User: How can a binder grip a patch where acidic side chains and exposed backbone surround only a few small nonpolar surfaces? The target is the bacterial ribonuclease VapC, and the binder is a 94-residue minibinder.

Target sequence: MRSESVDSYLAMVDSNIFVYAHDLQASEKREIAKRLIRTLSDEGRLVITVQIVHEFCAVMMRKQRQGLAQFDSIRELAEEMMATAQVLPLTPAITRRALHGVERYQLAFWDALIWAAAREYGIPTLYSEDFHAGATLEGVDIVNPFAPSGV

Starting binder: DLEEEARRLREKIIRAIKRLIVNAKMLADLKRRLKDVMENGDRDDEDTREKIRQLRNRIEVLKINMKNRIAYLRRLVRRFIDKLREIRDGDDDD

This is the structural model for those sequences.
Amino acid sequence: MRSESVDSYLAMVDSNIFVYAHDLQASEKREIAKRLIRTLSDEGRLVITVQIVHEFCAVMMRKQRQGLAQFDSIRELAEEMMATAQVLPLTPAITRRALHGVERYQLAFWDALIWAAAREYGIPTLYSEDFHAGATLEGVDIVNPFAPSGV
Amino acid sequence: DLEEEARRLREKIIRAIKRLIVNAKMLADLKRRLKDVMENGDRDDEDTREKIRQLRNRIEVLKINMKNRIAYLRRLVRRFIDKLREIRDGDDDD
Repeated sequence: MRSESVDSYLAMVDSNIFVYAHDLQASEKREIAKRLIRTLSDEGRLVITVQIVHEFCAVMMRKQRQGLAQFDSIRELAEEMMATAQVLPLTPAITRRALHGVERYQLAFWDALIWAAAREYGIPTLYSEDFHAGATLEGVDIVNPFAPSGV
Repeated sequence: DLEEEARRLREKIIRAIKRLIVNAKMLADLKRRLKDVMENGDRDDEDTREKIRQLRNRIEVLKINMKNRIAYLRRLVRRFIDKLREIRDGDDDD
């Protein structure tokens, strides 16, 4: 059938996973997220879009306004995030693919945009808690890293 | 403690260097794959054209990301040197 994607080992990681990695109240999910991000980054496999960075910053700035974080810490985390991942731009083609995903797969638009970026860049794995976990959509395997294993 | 902070910065620098090495190896590998597909692939085949497009896009993104990673590494090194100066100046106590 179709040959493997050139970047068959790359994985895209949704913004919520980065948020969990810094959430002191999410101890089990925090450790899973931290380990996933560290492993992918050290192996050069970690991919995100600029949207994922923006979403992370928005959540963290909401926490800062509530007195739960400091701005200088948020700046440092965002800089580290952008330095440890491959950061992919968004394009009109990705938007067109996202709209196709909304229509065909009934994805919520912001989820469709992340999936579409993975699809258009040929990234075979998308780690996300929130949509179609366990599915493969047009060559993108959607994996929930927090799903319980059996034994 | 100033010495513990210096050790943490050193560890971050080592990891940042390791990631740059991985990034450079990946860039070289993608360039080799692009050359192979362009020389040996069927340019009339749609799957071959898509593969070329994906390889070119990934190469361009990696170049941009390397620039950002180099900038981050330089900032870590500057902070590390500044921390060593603080330790030395504290010992000299003028």

Expert: Polar groups give up water when buried, so they need partners, while nonpolar surfaces need a close fit. The binder starts with two helices against the site. All structures and binding effects here come from computer prediction, not measurement. Each round is compared with the working design, the best so far.

User: The first round is V22->A + K51->L. Binder V22 on helix 1 grazes target D42, E43 and G44, and K51 on helix 2 has no lasting contact. What happens?

Expert: Predicted binding is about level, so the starting design stays. Neither new side chain holds on to the target, and there was probably little to lose.

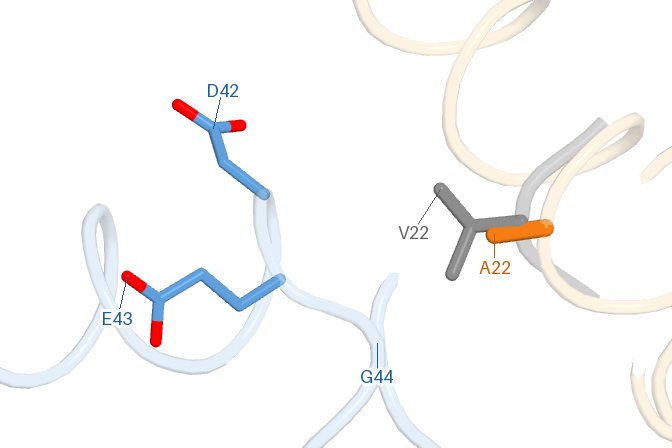
V22->A beside target D42, E43 and G44, with the old side chain gray, the new one orange and target residues blue. These views use one predicted model apiece and draw its polar contacts as dashes; the text counts only contacts that most of the models share.

User: What about R19->I + Q54->F? R19 on helix 1 rests on target S41 and T84, and Q54 on helix 2 skims target G122.

Expert: Again there is no clear predicted change, and neither edit is kept. I19 covers the same pair and F54 meets target Y121, but binder M26 leaves target G44, so the effects may cancel.

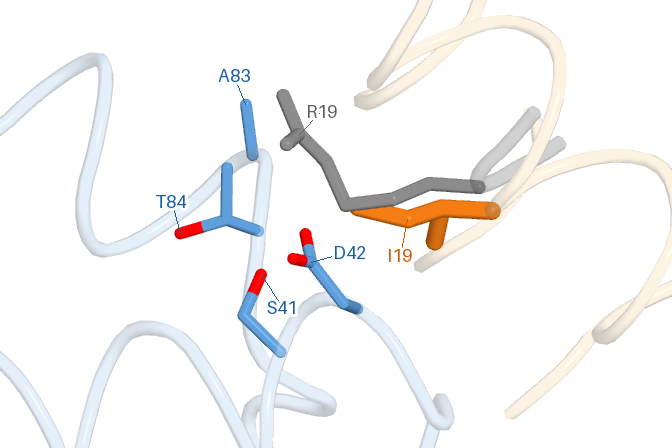
R19->I with target S41, D42, A83 and T84.

User: R79 on helix 2 forms a salt bridge with target E76. How does R79->Q fare?

Expert: The prediction hardly moves, and R79 stays. Glutamine loses the bridge, which may be worth little because water competes for exposed charges.

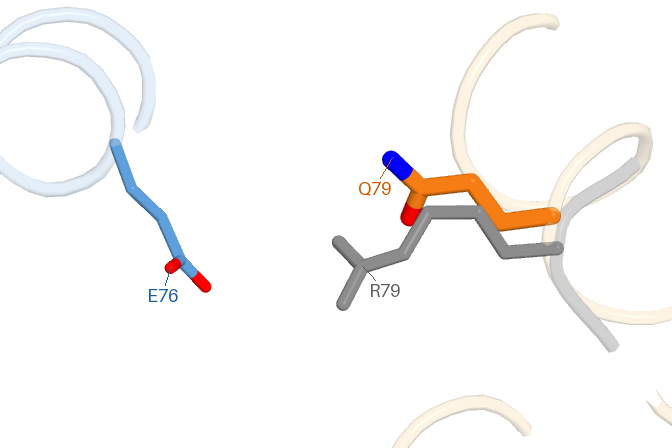
R79->Q with target E76.

User: Next is M26->Y + R69->Q. M26 on helix 1 lies against target G44. R69 on helix 2 touches target A83 and hydrogen-bonds to the backbone from A83 to A85.

Expert: This is a predicted gain, and both edits enter the working design. Y26 contacts target V6, D7 and Q86 and hydrogen-bonds to D7, while Q69 keeps only the A83 packing. The ring's broader coverage is a plausible cause, though the two edits cannot be separated.

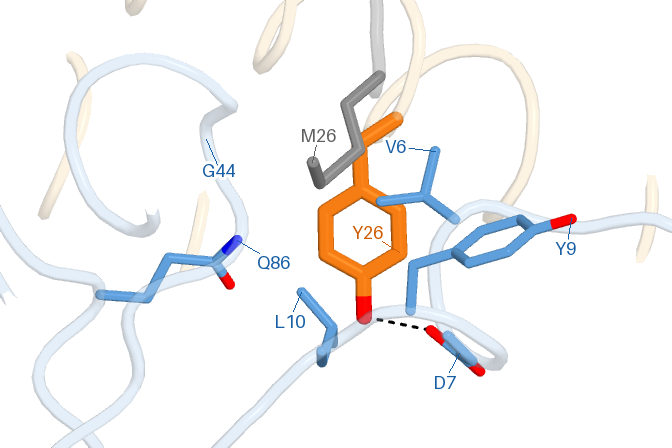
M26->Y with target V6, D7, Y9, L10, G44 and Q86.

User: And R19->F + N65->R? R19 now also pairs with target D42, and N65 on helix 2 hydrogen-bonds to the backbone of target V87.

Expert: A large predicted loss rules the pair out. No reliable binding arrangement emerges, so there are no contacts to explain it. Either new side chain might fit poorly.

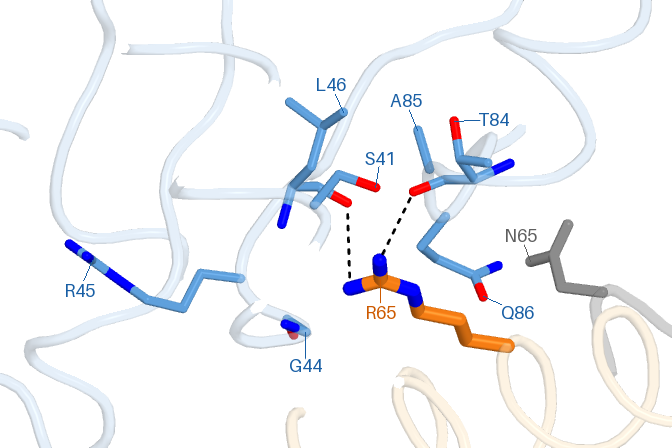
N65->R with target S41, G44, R45, L46, T84, A85 and Q86.

User: Consider R33->L + V61->I. R33 on helix 1 bridges to target D7, and V61 on helix 2 sits on target P89.

Expert: Both carry forward with a predicted gain. L33 makes no steady contact, while I61 spans target P89 and Y121. Isoleucine's extra carbon may fill that nonpolar patch better, though removing the arginine could also contribute.

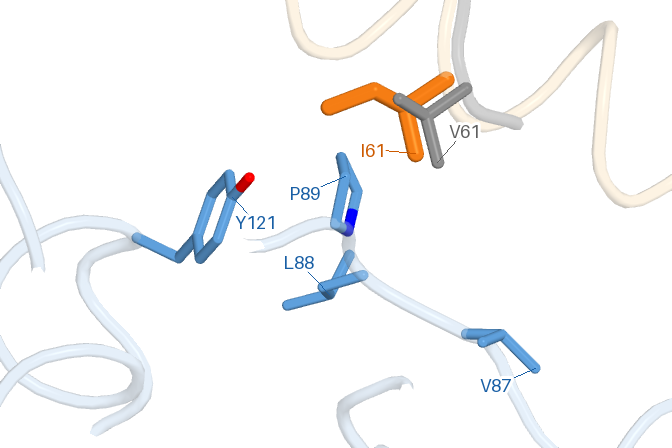
V61->I with target V87, L88, P89 and Y121.

User: What does R19->K + Q69->M do? R19 lies on target S41 and T84, and Q69 on target A83.

Expert: It brings a predicted loss and is dropped. K19 keeps only T84, and M69 just brushes target A83 and A85. Looser packing at either position could be responsible.

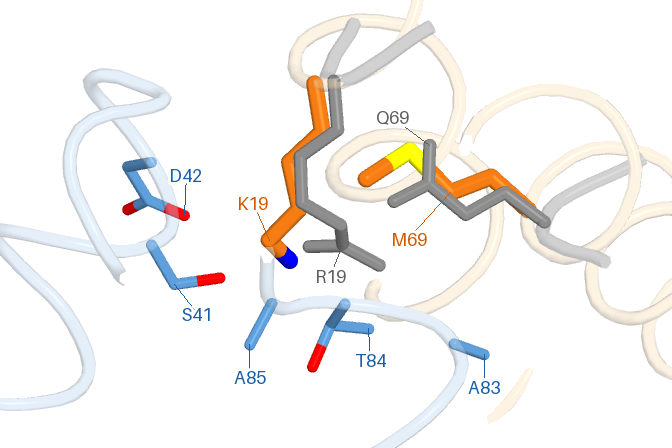
R19->K + Q69->M with target S41, D42, A83, T84 and A85.

User: Now R15->F + V22->A + L30->W, all on helix 1. R15 pairs with target D42 and lies against the like-charged R38. V22 grazes target E43 and G44, and L30 touches target V6.

Expert: The predicted loss is large, and none is kept. The binder shifts, with F15 on target S41, D42 and T84, W30 on target V6 and L10, and A22 out of contact. V22->A looked harmless earlier, so suspicion falls on the bulky rings or the lost salt bridge.

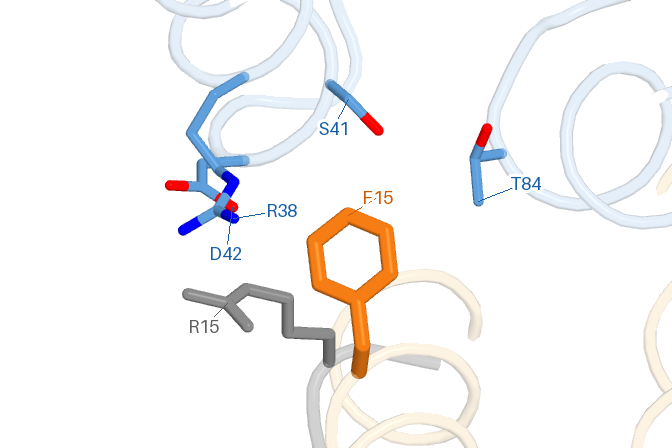
R15->F with target R38, S41, D42 and T84.

User: How about N23->H + L30->K + V77->I? L30 touches target V6, while N23 on helix 1 and V77 on helix 2 have no steady contact.

Expert: A predicted gain puts all three into the working design. K30 forms a salt bridge with target D7, H23 grazes target G44, and I77 stays off the target. Binder L62 also settles on target Q86. The new charge pair is a likely contributor, but it is not tested alone.

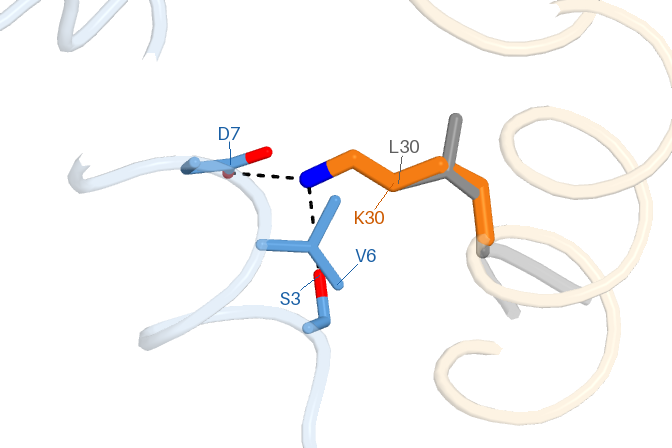
L30->K with target S3, V6 and D7.

User: N65 packs against target Q86 and bonds to the V87 backbone. What comes of N65->H?

Expert: It is a predicted tie, so N65 remains. Histidine lies across target A83, A85 and Q86, perhaps making up for the backbone bond and for the binder's lost Y26 bond to target D7.

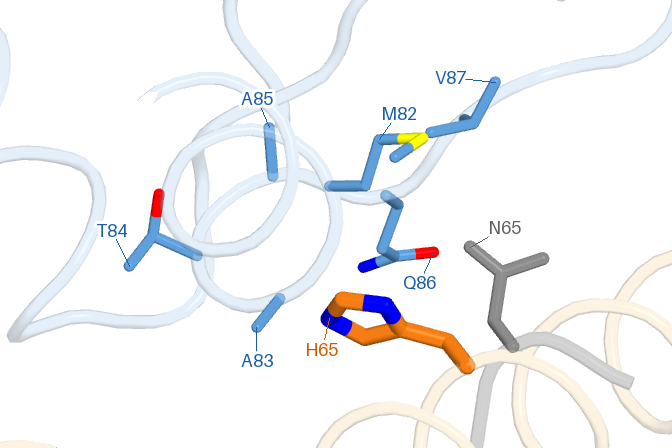
N65->H with target M82 through V87.

User: Take K30->Y + L33->V + L62->I. K30 bridges to target D7, L33 has no steady contact, and L62 on helix 2 rests on target Q86.

Expert: These are set aside after a predicted loss. Y30 and V33 both meet target V6, but I62 scarcely reaches Q86, and target D7 loses its bonds from positions 26 and 30. The added nonpolar contact apparently fails to compensate.

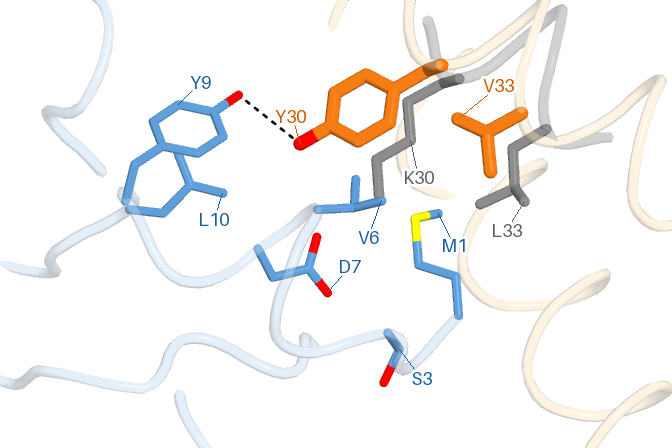
K30->Y + L33->V with target M1, S3, V6, D7, Y9 and L10.

User: Y26 touches target V6 and Q86 and hydrogen-bonds to D7. What happens with Y26->F?

Expert: Predicted binding is essentially unchanged, and Y26 stays. Phenylalanine moves onto target Y9 and G44, while binder H23 bonds to the G44 backbone. The hydroxyl seems dispensable when other contacts can form.

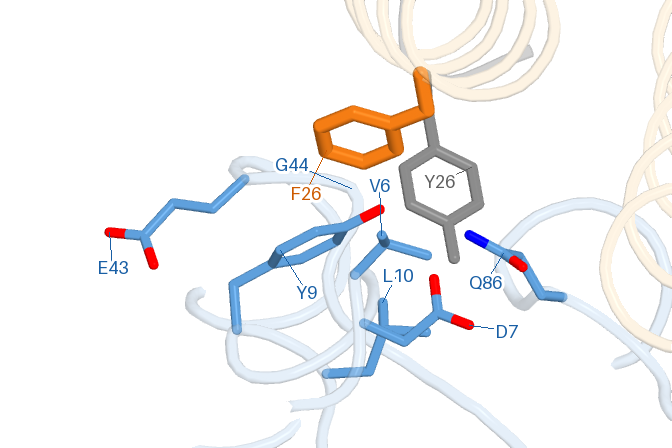
Y26->F with target V6, D7, Y9, L10, E43, G44 and Q86.

User: And N65->Q, at the residue touching target Q86 and the V87 backbone?

Expert: The result is a predicted loss, so asparagine stays. The longer amide bonds to the backbone of target M82, A83 and A85 instead, while binder Y26, L62 and Q69 lose contacts. Histidine caused similar losses without penalty, so the contacts do not fully explain this.

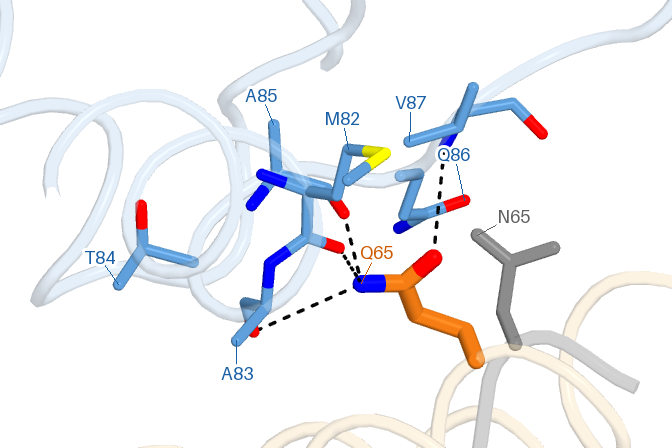
N65->Q with target M82 through V87.

User: What of V22->Y + L62->T? V22 skims target D42, E43 and G44, and L62 rests on target Q86.

Expert: The prediction is flat, and neither is adopted. Y22 packs against E43 and G44 while T62 nearly loses Q86, so one may offset the other.

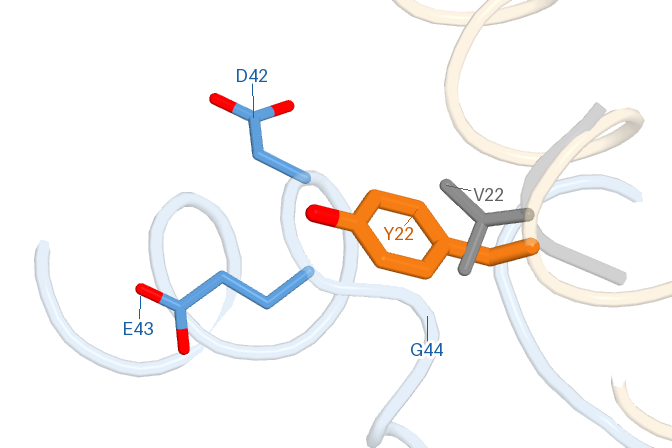
V22->Y with target D42, E43 and G44.

User: Here is R19->I alone, with R19 now touching only target T84. How does it do?

Expert: It gives a predicted gain and joins the working design. I19 covers target S41 and T84, and binder R15 adds a hydrogen bond to S41 and a salt bridge to target E80. The compact side chain may both fit better and make room for R15. Its earlier tie came with Q54->F and a different background.

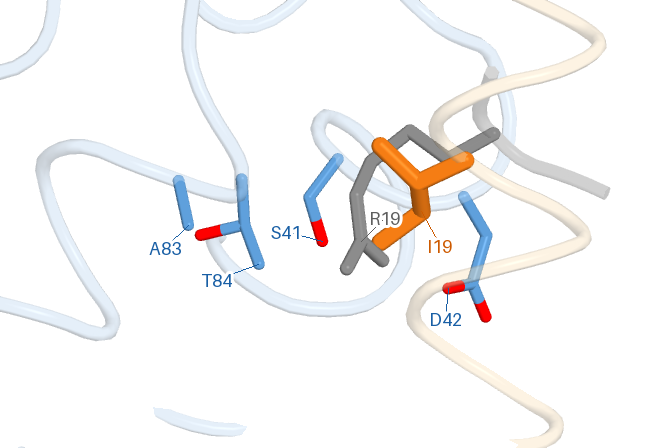
R19->I with target S41, D42, A83 and T84.

User: Then I19->N + Q54->W + I61->Y? I19 covers target S41 and T84, Q54 has no steady contact, and I61 sits on target P89.

Expert: The set is rejected with a large predicted loss. N19 hydrogen-bonds to S41 and touches T84, but binder R15 loses its S41 and E80 bonds. W54 only brushes the target, and Y61 lies on target L88 and P89. Burying a polar group at 19 or crowding helix 2 could each be costly.

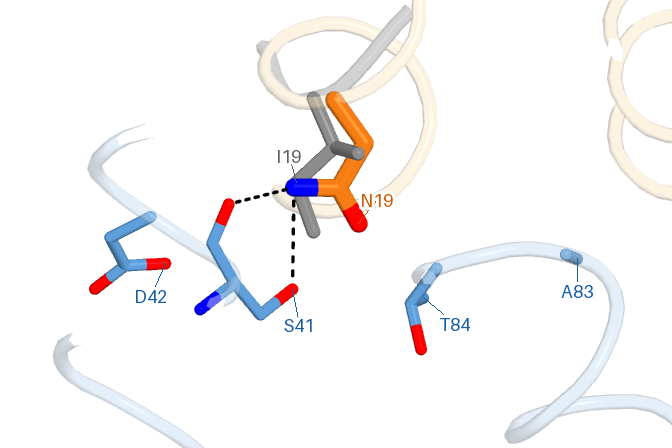
I19->N with target S41, D42, A83 and T84.

User: How does R7->A + V22->K + L62->M compare? R7 on helix 1 is off the target, V22 grazes target D42 to G44, and L62 rests on target Q86.

Expert: All three are kept, with a predicted gain. A7 makes no contact, K22 lies along target E43 and G44, and M62 holds Q86. Lysine plausibly suits the acidic surroundings and flexible methionine may fit more closely, but neither can be credited separately.

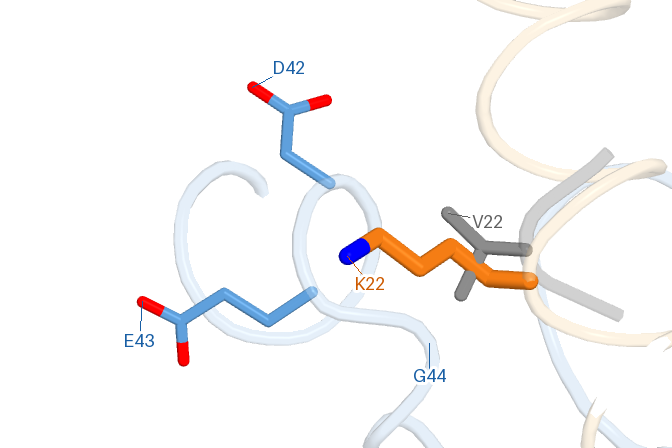
V22->K with target D42, E43 and G44.

User: M62 packs against target Q86. What does M62->A do?

Expert: It produces a predicted loss, so M62 stays. Alanine no longer reaches Q86, and binder D29 leaves target V6. Packing here probably helps, although threonine was tolerated alongside Y22.

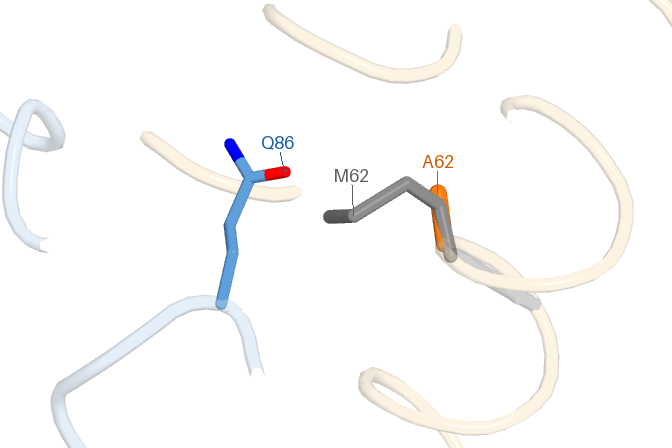
M62->A with target Q86.

User: Which design is best overall?

Expert: The one from round 17, a large predicted gain over the start, with a confidently modelled interface. It carries R7->A + R19->I + V22->K + N23->H + M26->Y + L30->K + R33->L + V61->I + L62->M + R69->Q + V77->I.

Final binder: DLEEEAARLREKIIRAIKILIKHAKYLADKKRLLKDVMENGDRDDEDTREKIRQLRNRIEIMKINMKNQIAYLRRLIRRFIDKLREIRDGDDDD

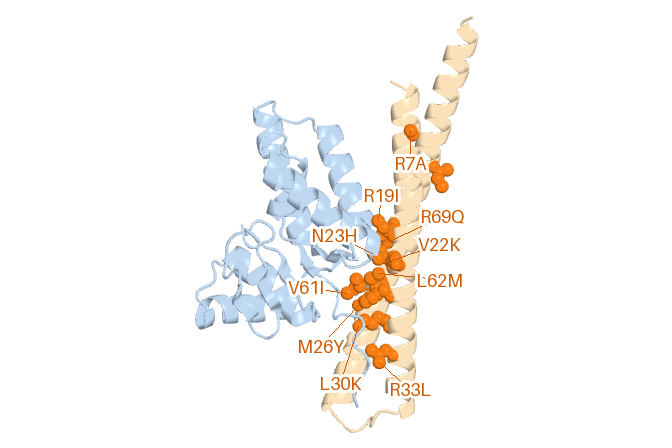
The final complex, with the target pale blue, the binder pale orange and side chains that differ from the start as orange spheres.

User: So what does this target want from a binder?

Expert: The predictions favor close packing with positive charges around it. The clearest evidence is for isoleucine at binder position 19, over target S41 and T84, and a long nonpolar side chain at 62, against target Q86. Grouped edits also support an aromatic ring at 26 near target V6 and D7, and isoleucine at 61 on target P89 and Y121. Asparagine at 65 meets the target's V87 backbone, with histidine tolerated, and Q69 rests on target A83.

Among the charges, binder R15 pairs with target D42, K30 and R58 with target D7, and K22 lies along target E43. Not every salt bridge counts, since the one from R79 appears expendable.

The predictions disfavor glutamine at 65 and alanine at 62. Less certainly, because they came in groups, they argue against rings at 15, 19, 30 and 61, lysine or asparagine at 19, and arginine at 65.